# Antibody Fv variants against Gene 66 protein

Target, Gene 66 protein: MSNVWFTSDLHIGHAKVAEDRDWAGPDHDLHLAELWDEQVGKEDVVWILGDISSGGTRAQLDALGWLLNRPGRKRLILGNHDRPHPMYRDAPRLSRLYWNVLDYMSTAARLRVPLDGGGHTNVLLSHFPYVGDHTAEQRFTQWRLRDEGLILLHGHTHSRIIRSTMTNPRQIHVGLDAWHDLVPMDEVREMVNDIEEGL

Starting Fv: VH: QVQLVQSGAEVKKPGSSVKVSCKASGGSITHSDIHWVRQAPGQGLEWMGEIYPAHDQTDYNQRFKGRVTITADESTSTAYMELSSLRSEDTAVYYCAREDPSDALLAMVIWGQGTLVTVSS VL: DIVMTQTPLSLSVTPGQPASISCRSSQSLVNVFGFQLLHWYLQKPGQSPQLLIYEASNRLSGVPDRFSGSGSGTDFTLKISRVEAEDVGVYYCMQSHQFPPTFGQGTKLEIK

The site combines polar loops (Ser54 to Gly56, Arg83, Tyr88, Asp90) with helices bearing Thr57, Arg58, Arg93 and a hydrophobic patch (Leu61, Leu64, Leu97, Val101). Target residues have no prefix, H: and L: mark the binder's heavy and light chains, and each chain is numbered sequentially.

All structures and binding outcomes are computed, and none is measured. Each variant is compared with the parent sequence, the best design so far.

(1) H:Asp56Ala + H:Leu105Ala: a worse predicted binder. Neither residue at H:56 makes a steady contact, but alanine at H:105 in CDR-H3 gives up leucine's packing against Leu97, a plausible source of the loss. The salt bridge from H:Glu50 to Arg58 also disappears.

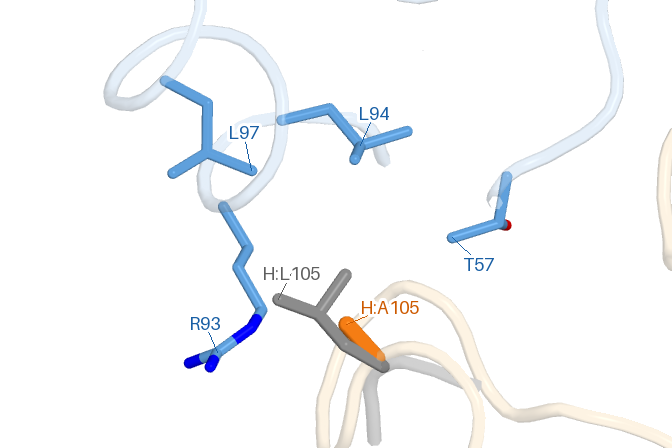
H:Leu105Ala near Thr57, Arg93 and Leu97, with the old side chain gray, the new one orange and target residues blue. Here and below, any dashes link polar atoms that lie close in one sampled model; the text follows the consensus of the predictions, so the two can differ.

(2) Judged against the parent sequence, H:Leu105Asp + L:Phe33Arg confers greatly diminished predicted binding. In the parent, H:Leu105 rests on Leu97, and L:Phe33 in CDR-L1 covers Leu61, Leu64, Asn100 and Val101. The variant cannot be placed reliably, perhaps because both swaps bring charge to a largely nonpolar surface.

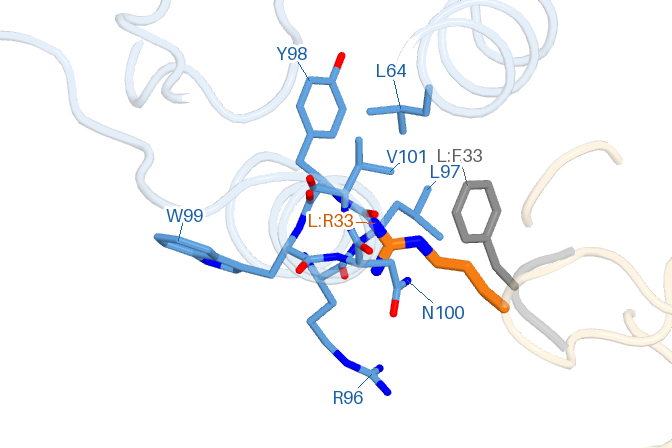
L:Phe33Arg, overlaid on the parent's pose, near Leu64, Leu97, Asn100 and Val101.

(3) H:His31Glu + H:Tyr52Leu appears inconsequential for predicted binding. The CDR-H1 glutamate keeps the Arg83 and Tyr88 contacts and bonds to the Arg89 backbone, but lies near the like-charged Asp90. The CDR-H2 leucine lacks tyrosine's hydrogen bonds to Gly55 and Arg83. Gains and losses, here and elsewhere, may cancel.

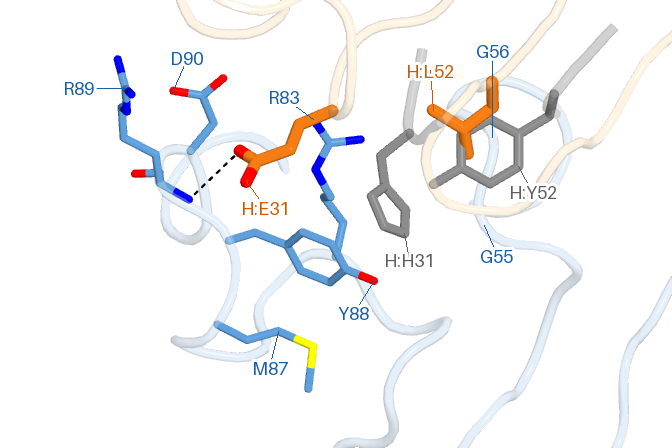
H:His31Glu + H:Tyr52Leu with Gly55, Arg83, Tyr88, Arg89 and Asp90.

(4) H:Ser102Thr + H:Leu106Asp: a far worse predicted binder. The parent's CDR-H3 sets H:Ser102 against Asp90 and H:Leu106 against Thr57, Arg58 and Leu61. No dependable pose emerges for the variant. Burying a carboxylate in place of leucine seems the costlier change, although it is not tested alone.

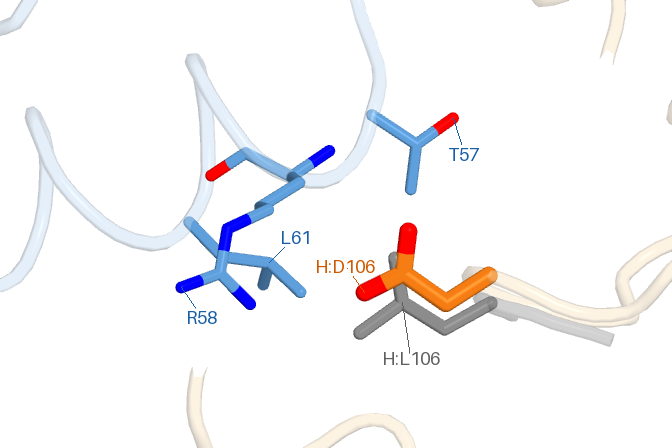
H:Leu106Asp beside Thr57, Arg58 and Leu61.

(5) Relative to the parent sequence, H:Asp33Tyr + L:Gln98His is predicted to weaken binding sharply. H:Asp33 in CDR-H1 hydrogen-bonds to the backbone and side chain of Thr57, whereas L:Gln98 in CDR-L3 has no stable partner. The variant's placement is uncertain, but a bulky ring probably cannot reproduce aspartate's close polar fit.

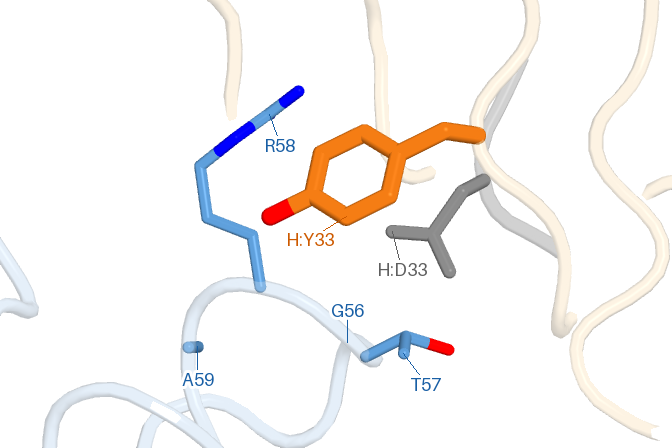
H:Asp33Tyr beside Gly56, Thr57, Arg58 and Ala59.

(6) H:His31Tyr + L:Phe99Leu appears beneficial to predicted binding. Tyrosine preserves histidine's backbone bond to Arg83 and its packing on Tyr88. In CDR-L3, leucine settles against Arg58, which phenylalanine only grazes, suggesting a better fit of shape. L:Phe33 also takes over the Leu97 contact from H:Leu105. Both swaps enter the parent sequence.

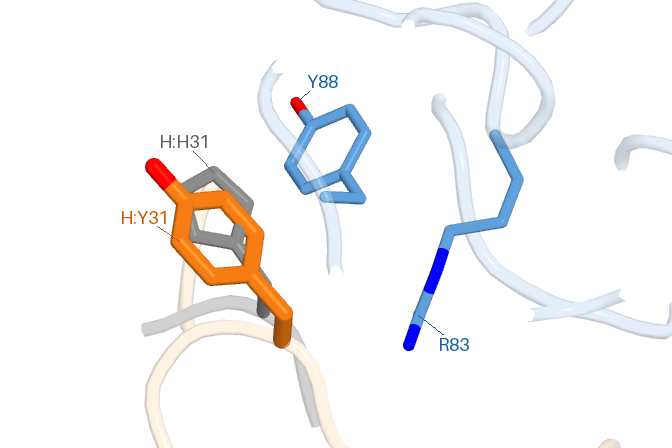
H:His31Tyr with Arg83 and Tyr88.

(7) H:Ser102Asp + L:Phe33Lys: a much poorer binder in the prediction. The variant has no trustworthy pose. Lysine replaces the ring spanning the hydrophobic patch, while aspartate puts negative charge where serine brushes Asp90. Either could hurt, though the result echoes the charged swap at L:33 in variant 2.

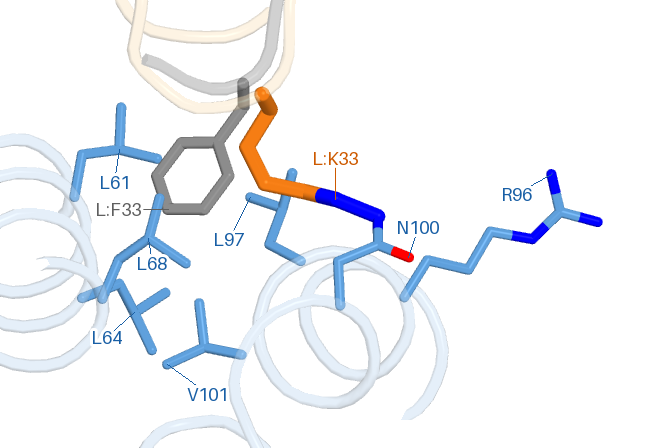
L:Phe33Lys among Leu61, Leu64, Leu97 and Val101.

(8) Compared with the parent sequence, H:His55Thr + H:Ala104Phe confers improved predicted binding. Threonine in CDR-H2 lies against His14 and Ser54, without histidine's hydrogen bonds to Ser54 and His81. In CDR-H3, where alanine has no lasting contact, phenylalanine reaches Gln60, Leu61, Leu94, Leu97 and Tyr98. Added nonpolar burial may help, but the contributions are not separated. Both swaps are carried forward.

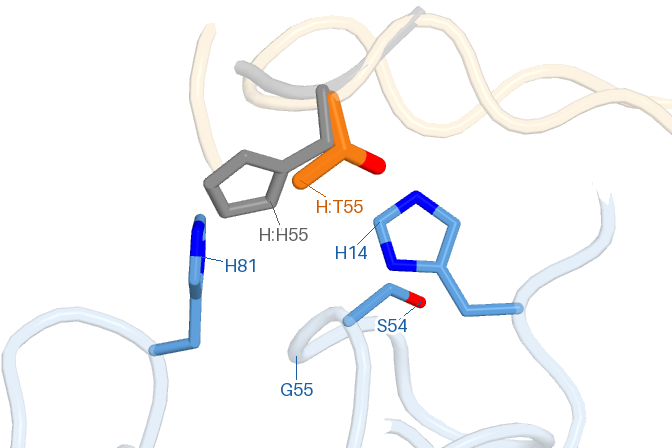
H:His55Thr with His14, Ser54 and His81.

(9) H:Pro101Tyr + H:Phe104Ala appears neutral for predicted binding. Alanine surrenders the ring's hydrophobic contacts, while the new CDR-H3 tyrosine packs against Thr57, Arg83 and Asp90, which proline only skims, and hydrogen-bonds to Thr57. One swap may offset the other.

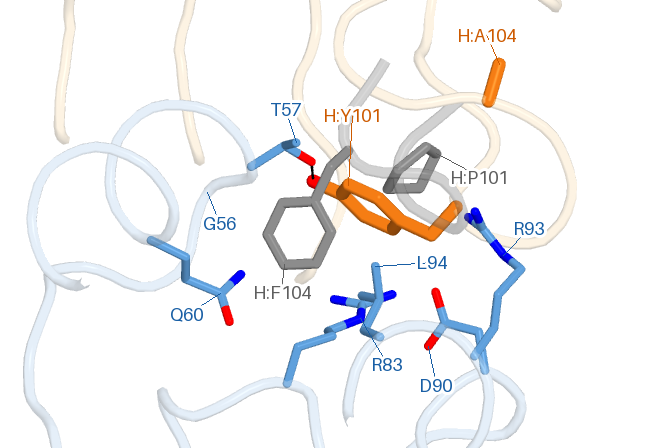
H:Pro101Tyr + H:Phe104Ala near Thr57, Arg83, Asp90 and Leu94.

(10) H:Pro53Ala + H:Asp56Gly: essentially no change in predicted binding. Neither CDR-H2 position engages the target firmly, and only a glancing contact between H:Asp56 and Lys16 goes. This tolerance at H:56 points toward H:Leu105Ala as the liability in variant 1.

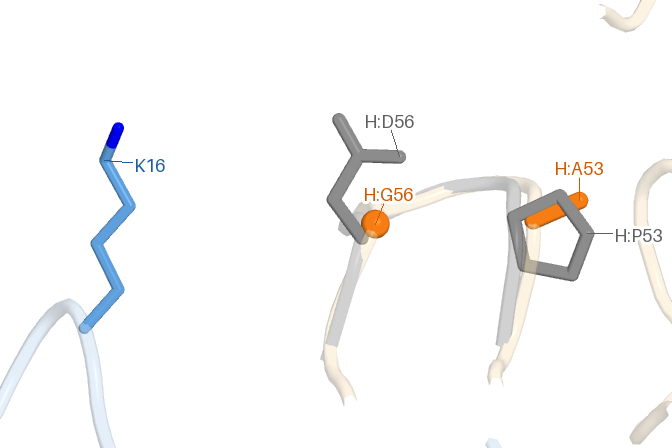
H:Pro53Ala + H:Asp56Gly with Lys16.

(11) Against the parent sequence, H:Ser102Gly + H:Phe104Ala leaves modelled binding about the same. Serine's hydrogen bond to Arg93 and phenylalanine's packing both vanish. Hydrogen bonds from H:Tyr31 to Arg83 and H:Thr55 to Ser54 form and may compensate. In this parent, the ring seems less important than its contacts suggest.

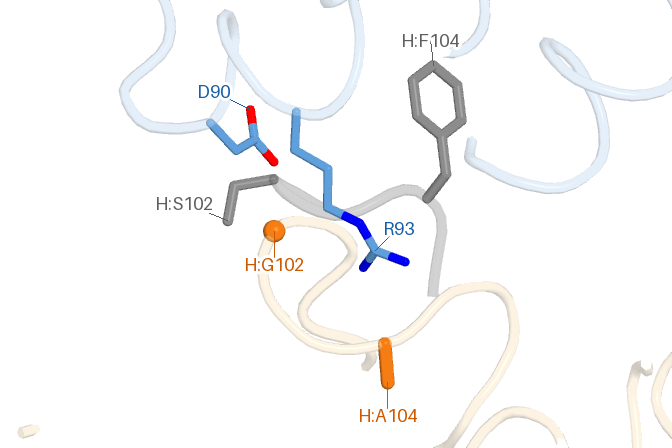
H:Ser102Gly + H:Phe104Ala near Asp90 and Arg93, with the parent overlaid on the variant's pose.

(12) L:Phe35Trp + L:Leu99Trp appears to make little difference to predicted binding. The tryptophans keep the existing partners, Leu61 and Leu97 for L:35 in CDR-L1 and Arg58 for L:99. H:Asp59 gains a salt bridge to Arg58, but neighbouring light-chain contacts lapse, so the extra bulk seems to bring no net benefit.

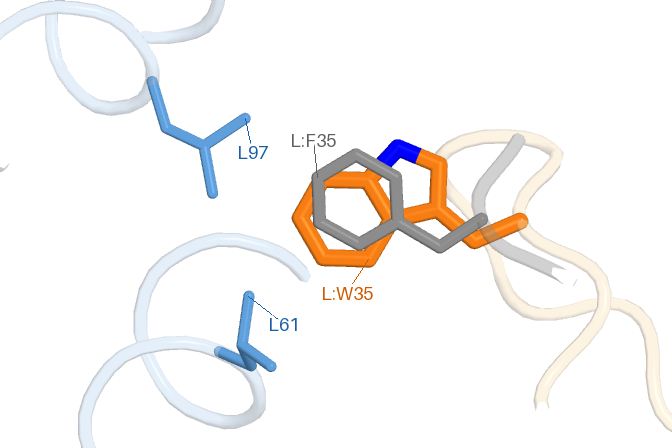
L:Phe35Trp beside Leu61 and Leu97.

(13) H:Asp33Tyr + H:Pro101Trp: a far weaker predicted binder. Tyrosine trades aspartate's Thr57 hydrogen bonds for bonds to the Arg58 and Ala59 backbone. Tryptophan meets Thr57, Gln60, Arg83 and Leu94, while H:Phe104 loses Gln60 and Tyr98. Crowding is possible, and the swap shared with variant 5 casts suspicion on H:Asp33Tyr.

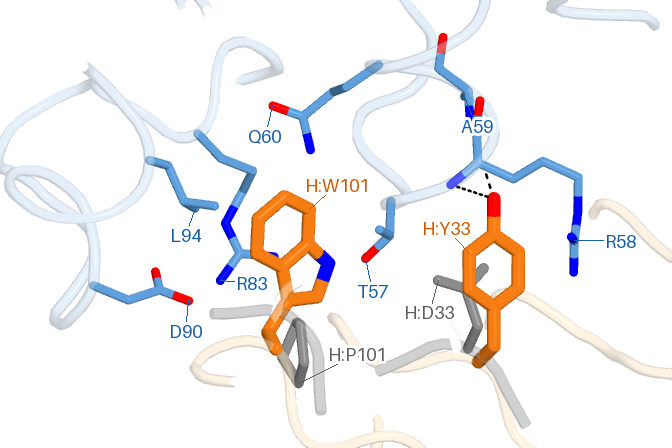
H:Asp33Tyr + H:Pro101Trp with Thr57, Arg58, Gln60 and Arg83.

(14) Judged against the parent sequence, H:Ala107Pro + L:Phe35Leu confers stronger predicted binding. Direct contacts do not explain this: H:107 has no steady partner before or after, and leucine gives up most of phenylalanine's packing on Leu61 and Leu97. Proline may reshape CDR-H3, since H:Phe104 now lies against Gly56, Thr57, Arg83 and Asp90. Both swaps join the parent sequence.

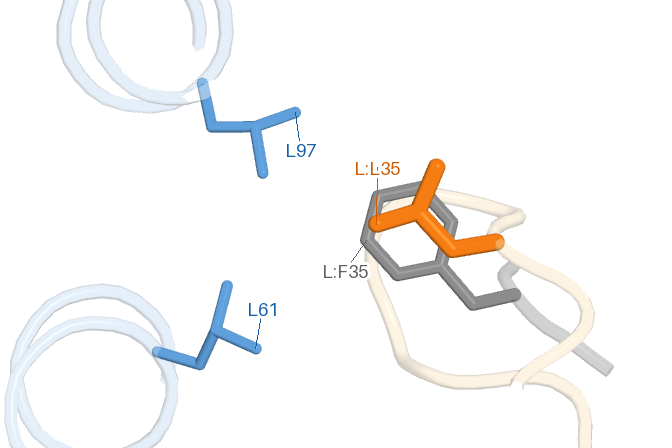
L:Phe35Leu beside Leu61 and Leu97.

(15) H:Pro101Thr + H:Phe104Ala appears highly detrimental to predicted binding. Threonine, like proline, merely brushes Asp90. Alanine loses the relocated ring's packing, along with backbone hydrogen bonds to Thr57 and Asp90. The contrast with variants 9 and 11 suggests that H:Phe104 matters more in its new setting, although replacing proline could also loosen the loop.

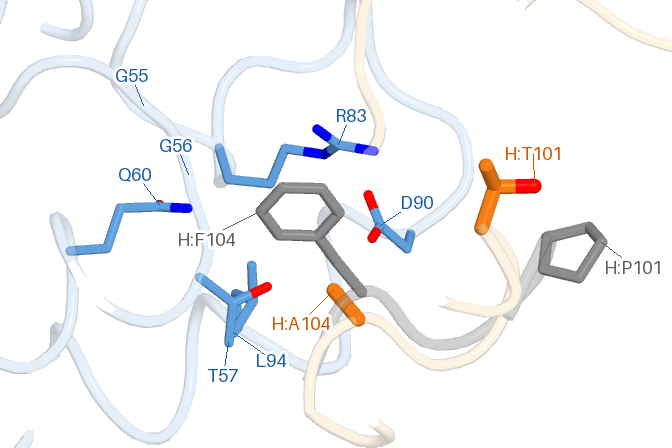
H:Pro101Thr + H:Phe104Ala near Gly56, Thr57, Arg83 and Asp90.

(16) H:Asp103Ser + L:Tyr54Leu: a much worse predicted binder. In CDR-H3, a salt bridge to Arg93 gives way to a backbone hydrogen bond, and the framework tyrosine's packing on the same arginine disappears. Losing charge pairing and aromatic cover together probably accounts for the drop.

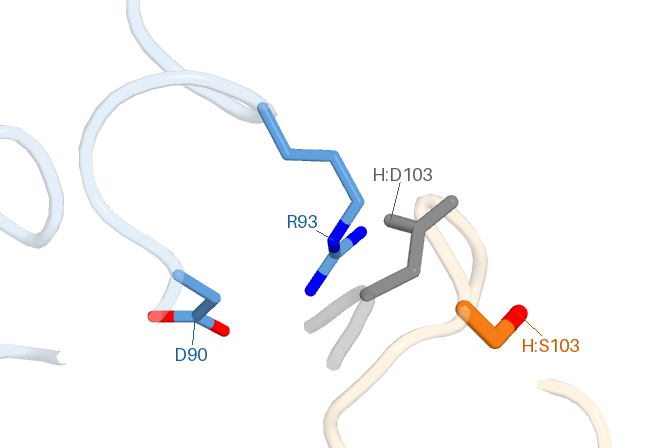
H:Asp103Ser with Asp90 and Arg93.

The best design overall is variant 14, which carries H:His31Tyr + H:His55Thr + H:Ala104Phe + H:Ala107Pro + L:Phe35Leu + L:Phe99Leu. It is predicted to bind far better than the starting Fv, and its interface is modelled with confidence.

Final Fv: VH: QVQLVQSGAEVKKPGSSVKVSCKASGGSITYSDIHWVRQAPGQGLEWMGEIYPATDQTDYNQRFKGRVTITADESTSTAYMELSSLRSEDTAVYYCAREDPSDFLLPMVIWGQGTLVTVSS VL: DIVMTQTPLSLSVTPGQPASISCRSSQSLVNVFGLQLLHWYLQKPGQSPQLLIYEASNRLSGVPDRFSGSGSGTDFTLKISRVEAEDVGVYYCMQSHQLPPTFGQGTKLEIK

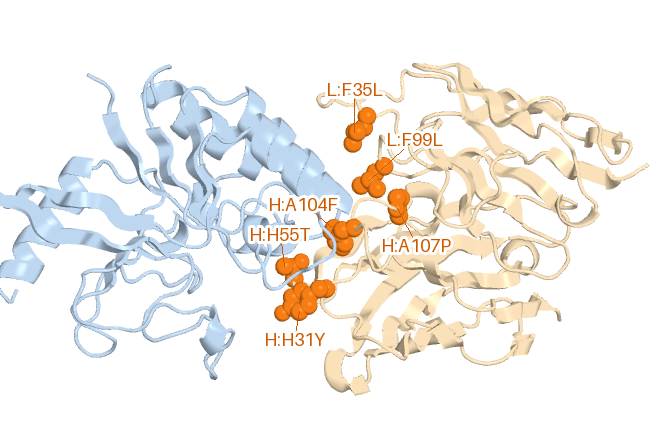
The final complex, with the target pale blue, the binder pale orange and side chains that differ from the start as orange spheres.

The predictions favor nonpolar side chains over the target's helices: L:Phe33 on Leu64, Leu97 and Val101, H:Leu105 on Leu61 and Leu94, and L:Leu99 along Arg58. Arg93 is best served by acidic partners, H:Asp103 and L:Glu55, together with the ring of L:Tyr54. Along the polar loops, they favor a short hydrogen-bond acceptor at H:33 for Thr57, tyrosine at H:31 by Tyr88 and threonine at H:55 by His14 and Ser54. Phenylalanine is preferred at H:104, particularly alongside H:Pro107 and L:Leu35.

They disfavor positive charge at L:33, aspartate at H:105 or H:106, tyrosine at H:33, and stripping Arg93 of its partners. Larger rings and added contacts do not by themselves improve predicted binding. Because every variant pairs two swaps, these preferences for single positions remain inferences.